# Fitting a minibinder to a lamprey cell adhesion molecule-like protein

The target is a neuronal cell adhesion molecule-like protein from Lethenteron reissneri, possibly a single domain of it: MECEAHGNPTPKFRWSKDGRRFDPNGDPNVKRRGDGSGTFTVDMAAVVAASAESDSEAAEAYVGVYRCSAENQDGTTLTPNITVRLARAPLWPREQLEPVMATEGLPAVLRCRPPQGFPPPIVFWMDGSIERVQLNGRVSQGLDGDLFFANVLLSDGDDYVCYAHFPHAGTIQKQPLTLTVQPRGRGAEWTCR

The starting binder had 63 residues: MDFENMSEEELQKLIKKVVKTKKELTKTEDFPHENLLILQNKDGKPVRKLKYDGDGKLLKYKI

Predicted structure:
């Protein structure tokens, strides 16, 4: 959080958080620069690490919109708003997922559709045995994370799980998606009852 | 897959597979908050919040 101003006399610096007075000196995770500026730093890596390790929400206390003023007898100067946010992985929305129905020898697609994030998440798939899906000429993964079967085998029938890793936030997984493979060459579906 | 009823041994196996896959894909070291895996069951409910170390050892989890 940088706040520097020059004036004669030297300005006094005040911080606000979400429109309320904020005193950086009252927090052990906050260090002021000793140069007479309003600048302070928060060790957000340590705070976030402690929150993740203890499962505490202590890092949420630092989220907000910060603003600094520099004031002397001649006037007041304000910084732009400084927005502090936590990097955390979004959750997949709750939705009802139907099994994907495929026919032996025909193509199939399993859609991942991770929540939006920045940077974009890294996507990978695991099967029902918690093994990474092996990619080859028959089974491929698109740039958007969708899993493509060029021609399904009966043995492809399984539960599949899409994982999205958001850099600086964490990994989430999509609810399991069932691929059901029907044998080829069935004629019985046209039979009346 | 029933993530809600997985044993600690199964969760540990899962985390090691996830960590191995992430390292193969990213080539970057994880920050401590990146060592978090959230599992959602078939109805989309988050049922596990897993914390682990840089070697993929499960440290704690929350239902």

The site centred on target strands bearing I122, F124, M126, V161, Y163, H165 and T171, bordered by loop residues such as I130, R132 and H168. The binder laid its first helix across this largely nonpolar face and ran its first strand beside target residues 171 to 173. All structures and binding outcomes here were predicted from models, not measured.

Each step made two swaps in the incumbent, the best design up to that point.

## The loops and strands

Step 1 combined L36K and K62E. Binder L36 had made a backbone hydrogen bond with target T171, while K62 grazed target D55. The prediction was essentially unchanged, and the incumbent stayed. The binder adopted a different pose, with K36 bonding through its backbone to target A87 and H168, and E62 making no lasting contact.

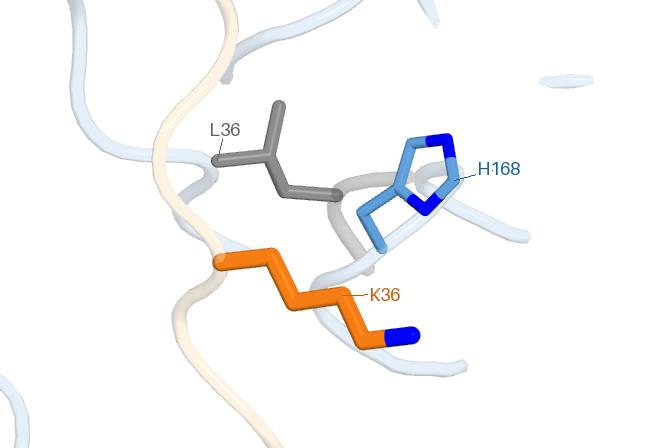
L36K near target H168, with the old binder laid onto the new pose; in close-ups, old side chains are gray, new ones orange and target residues blue. Each close-up shows one of several predicted models, with close polar atoms joined by dashes; the discussion ignores those that don't recur across predictions.

Step 2 paired H33Q with Y52V. Binder H33 had rested against target H168 and hydrogen-bonded to its backbone; binder Y52 only brushed target T171. The variant ranked lower and could not be placed reliably. Removing an aromatic ring may have weakened either the loop's contact or the binder's own fold.

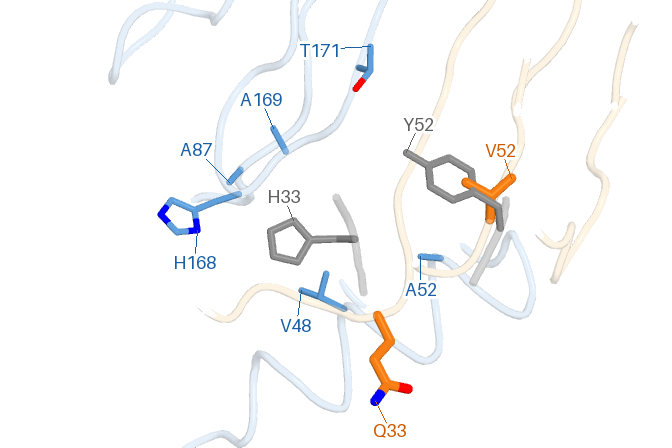
H33Q and Y52V, laid onto the earlier pose, with target residues including A52, H168 and T171.

Step 3 introduced E34D and Q40Y. Binder E34 had hydrogen-bonded to target H168, while Q40 contacted target W92 and made a backbone bond to Q173. Predicted affinity increased greatly, and this became the incumbent. D34 now lay against target H165 and G170 and hydrogen-bonded to both the side chain and backbone of T171. Y40 kept the backbone bond and leaned on target Q175, and binder K22 also reached T171. The shorter acid may have seated the loop closer to the strand, although the tyrosine could equally have contributed.

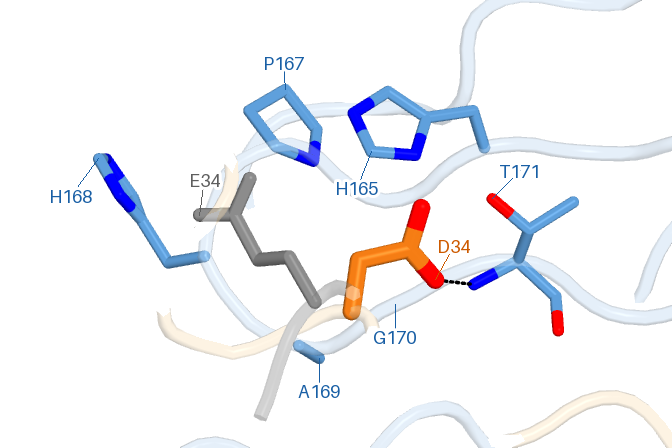
E34D with target H165, H168, G170 and T171.

## The N-terminus and position 36

In step 4, the swaps were M1R and L36F. Binder M1 had lain against target G128, D159 and V161, with a backbone bond to D159; L36 now only skimmed target T171. Computed binding went down, and the incumbent remained. R1 touched target I130 instead, while F36 reached target A49 and bonded to the T171 backbone. Dislodging the N-terminus was a plausible cost, as was binder K22 losing its hold on T171.

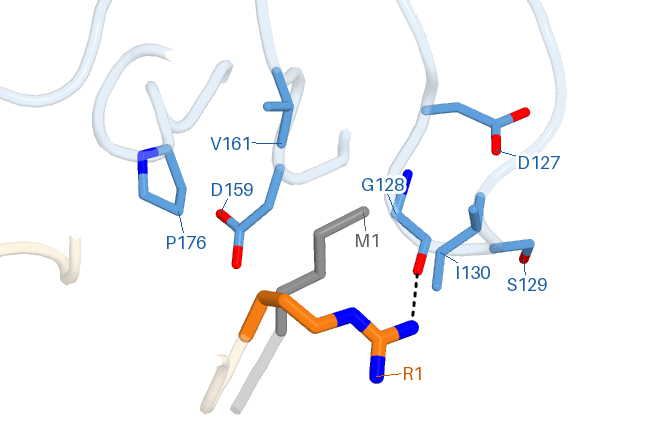
M1R among target G128, I130, D159 and V161.

Step 5 tested L36N, at the same lightly engaged position, with K49R, which replaced a lysine bonded to the backbone of target E53. The variant ranked about level and was not kept. N36 hydrogen-bonded to target A169 and T171, but R49 found no regular partner, so gains and losses may have cancelled.

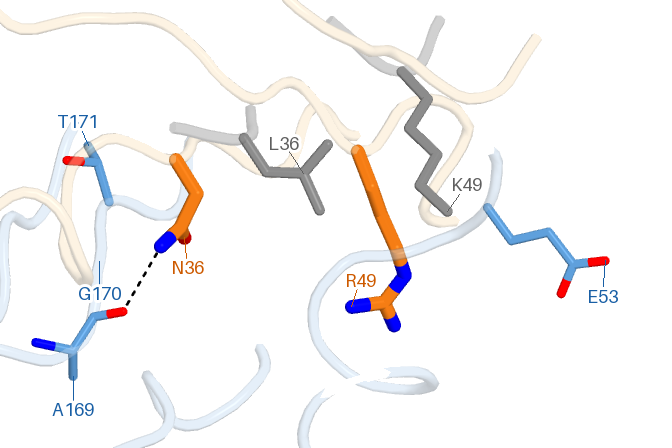
L36N and K49R with target E53, A169, G170 and T171.

## The helix face and the strand beside it

V18Q and N41D made up step 6. Binder V18 had sat against target M126 and Y163, whereas N41 lay at the fringe of target Q175 and P176. This pair underperformed badly in silico and gave no dependable pose. A polar amide probably suited the nonpolar patch poorly, though the added charge at 41 was not tested separately.

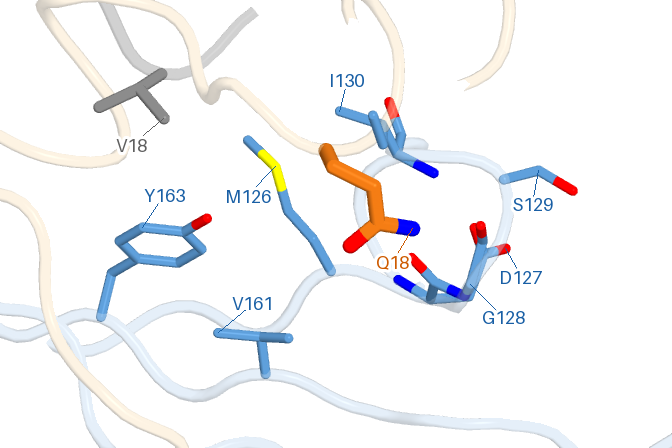
V18Q, laid onto the earlier pose, near target M126, I130 and Y163.

Step 7 brought L14F and L39F. Binder L14 had contacted target I130, and L39 had just reached target Q173. The variant came out far behind in the prediction, with its placement uncertain. Either rigid ring may have been hard to accommodate where a leucine had fitted.

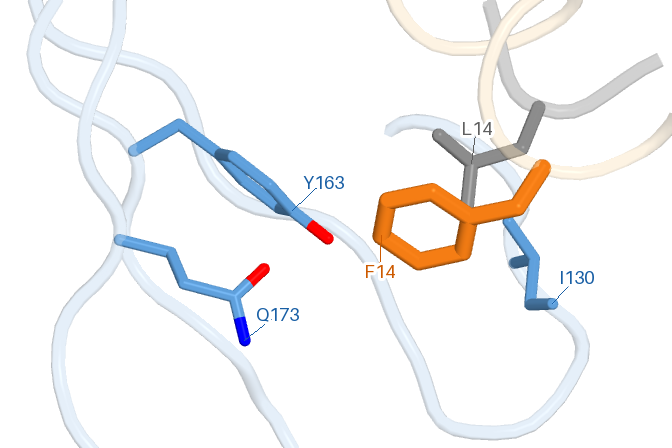
L14F with target I130, Y163 and Q173.

Step 8 joined T21F to Y40N. Binder T21 had touched target F124 and R132; Y40 had leaned on target Q175 and bonded to Q173. Predicted affinity decreased sharply. F21 added contact with target M126, and N40 bonded to Q173 but left Q175. Binder L14 also lost target I130, and M1 lost its bond to target D159. The larger ring may have displaced the helix, or the tyrosine may have been missed.

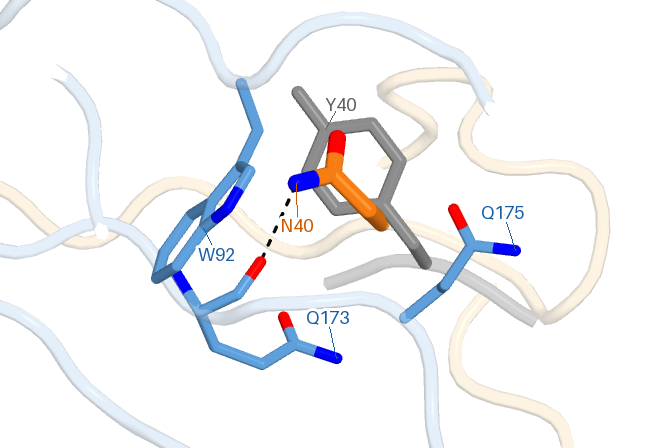
Y40N with target W92, Q173 and Q175.

Step 9 applied K22S and L39P. Binder K22 had contacted target F124 and H165 and hydrogen-bonded to T171, while L39 was marginal at target Q173. Computed binding hardly moved, so the incumbent stood. S22 retained H165 and the T171 bond, and P39 stayed peripheral. Neither the lysine's length nor its charge appeared essential.

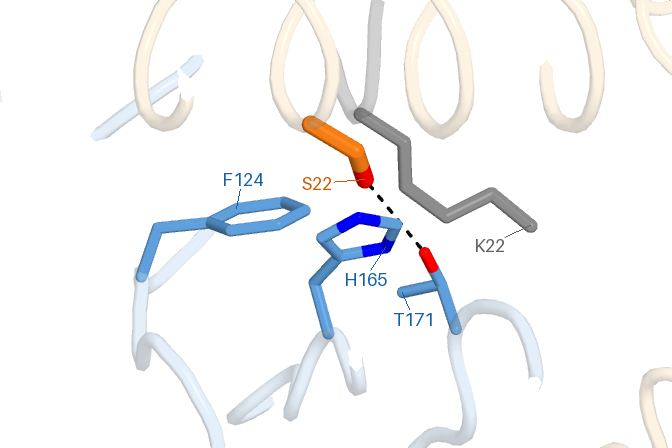
K22S with target F124, H165 and T171.

## The ends of the chain and the helix-to-strand loop

Step 10 combined M1N, at the residue nestled against target G128, D159 and V161, with N35F, at a position without a regular target partner. The design ranked much lower. N1 hydrogen-bonded to D159 but gave up the backbone bond and the other contacts, and F35 found nothing to hold. As in step 4, losing methionine's nonpolar fit may have mattered, as may disturbing the loop.

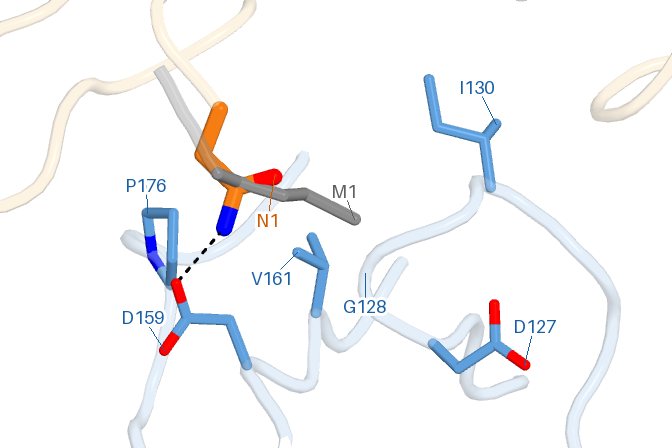
M1N near target G128, D159 and V161.

The swaps in step 11 were L14D and E24Y. Binder L14 had touched target I130, and E24 had formed a salt bridge with target R132. Computed binding fell steeply, and no trustworthy pose emerged. The pair put a charge beside a hydrocarbon side chain and removed a complementary charge elsewhere; either could explain the result.

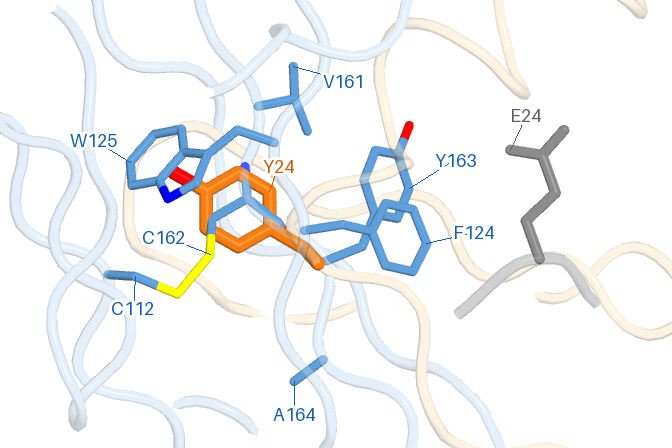
E24Y, laid onto the earlier pose, with target residues including F124, V161 and Y163.

Step 12 paired L36P with I63L. Binder L36 had only skimmed target T171, and I63 had no consistent contact. The variant came out ahead in the prediction and became the incumbent. P36 rested on target A52, while L63 remained uninvolved. Proline may have usefully stiffened the approach to the strand, but its effect was not isolated, and some contacts elsewhere disappeared, including binder D34 with target H165.

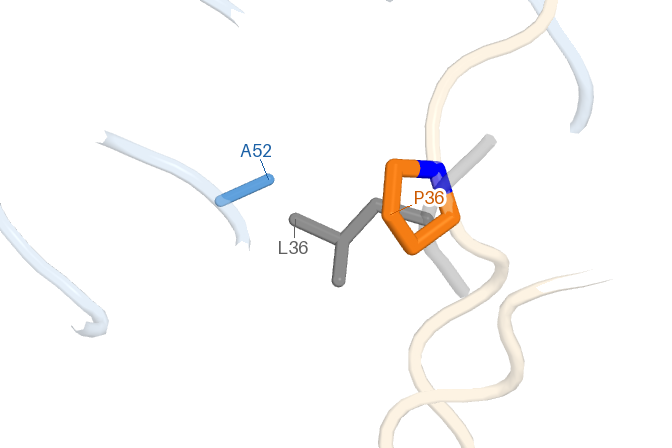
L36P beside target A52.

Step 13 made K22I and N35L. Binder K22 had touched target H165 and bonded to T171, and N35 had by now gained a backbone bond with target A169. Predicted affinity dropped substantially. I22 contacted target F124 and H165, while L35 lay against target H168, A169 and G170 without the backbone bond. Together with step 10, this suggested that the loop preferred asparagine to a bulky nonpolar residue, although both tests included another swap.

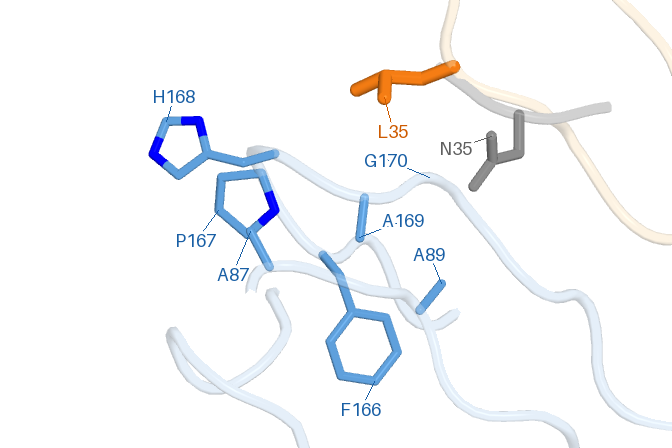
N35L with target residues including H168, A169 and G170.

## Along the first helix

Step 14 tried K22P, again replacing the partner of target H165 and T171, with K27G, at a position that had no stable target contact. The ranking was about the same, and the incumbent was retained. P22 touched target F124 and H165 without bonding to T171, and G27 stayed free. That bond therefore seemed dispensable, which pointed more toward N35L in step 13.

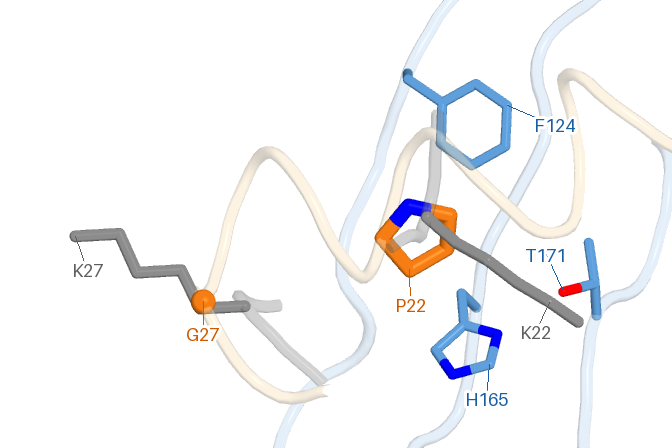
K22P and K27G with target F124, H165 and T171.

Step 15 combined V18Y and L37N. Binder V18 had contacted target M126 and Y163, and L37 had lain along target T171 and I172. The variant underperformed by a wide margin in silico, and its pose was unresolved. Like glutamine earlier, tyrosine may have been too large and polar for position 18, while asparagine removed a nonpolar surface from the strand.

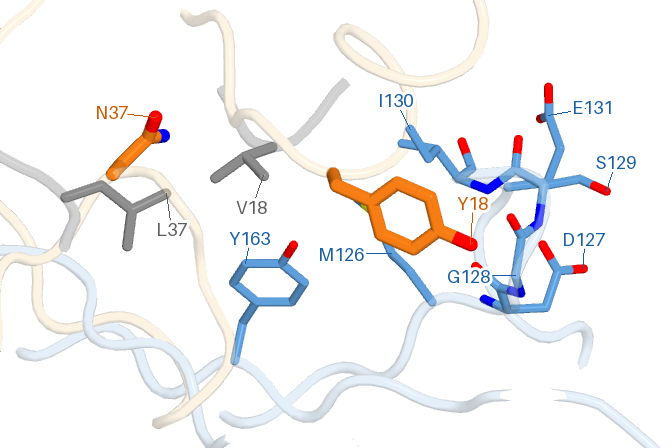
V18Y and L37N, laid onto the earlier pose, with target residues including M126, I130 and Y163.

Step 16 introduced K17F and K45W. Binder K17 had touched target M126 and I130 and formed a salt bridge with E131; K45 had no regular partner. Predicted affinity stayed about level, leaving the incumbent in place. F17 spread over target F124, M126, E131, R132 and Y163, W45 met target R94, and binder K13 took over the salt bridge. The added surface may have been offset by losses such as binder V18's contact with M126.

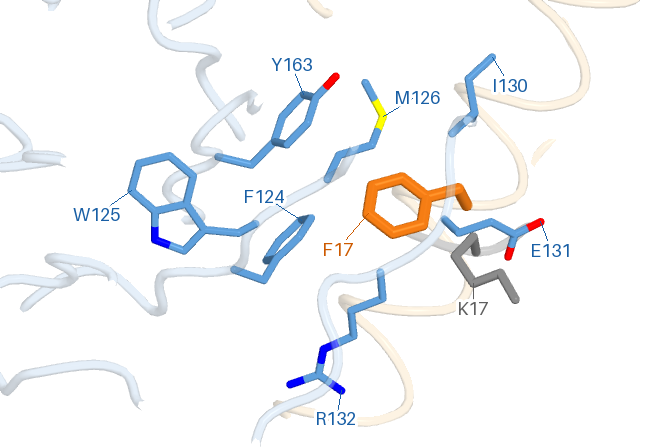
K17F among target F124, M126, E131, R132 and Y163.

## What this target wants

The best design came from step 12 and carried E34D, L36P, Q40Y and I63L. It ranked far higher than the start, with a confidently predicted interface: MDFENMSEEELQKLIKKVVKTKKELTKTEDFPHDNPLILYNKDGKPVRKLKYDGDGKLLKYKL

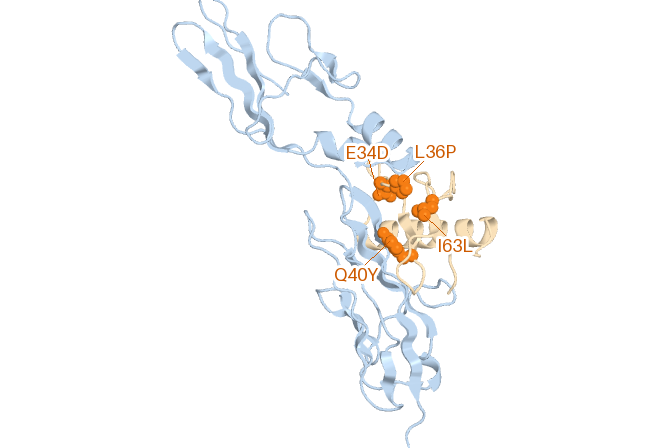
The final complex, with the target pale blue, the binder pale orange and side chains differing from the start as orange spheres.

The predictions favor a helix with moderately sized, mostly nonpolar side chains facing the target: binder L14 on I130, V18 on M126 and Y163, T21 on F124, and L25 on I122 and F124. Beside it, they favor binder M1 against target V161, with its backbone bonded to D159.

Along the target's strand, the preferred combination was a short acid at binder position 34, asparagine at 35, proline at 36, leucine at 37 and tyrosine at 40, the last against target Q175. Salt bridges from binder K17, K42 and K49 to target E131, D159 and D55 bordered the final interface, and positions 17 and 22 tolerated quite different side chains.

Because swaps came in pairs, each individual preference remains an inference. The predictions argue against polar or aromatic replacements at binder positions 14 and 18, a polar residue at 1, and bulky nonpolar groups at 35. Extra contacts alone were no assurance of stronger predicted binding.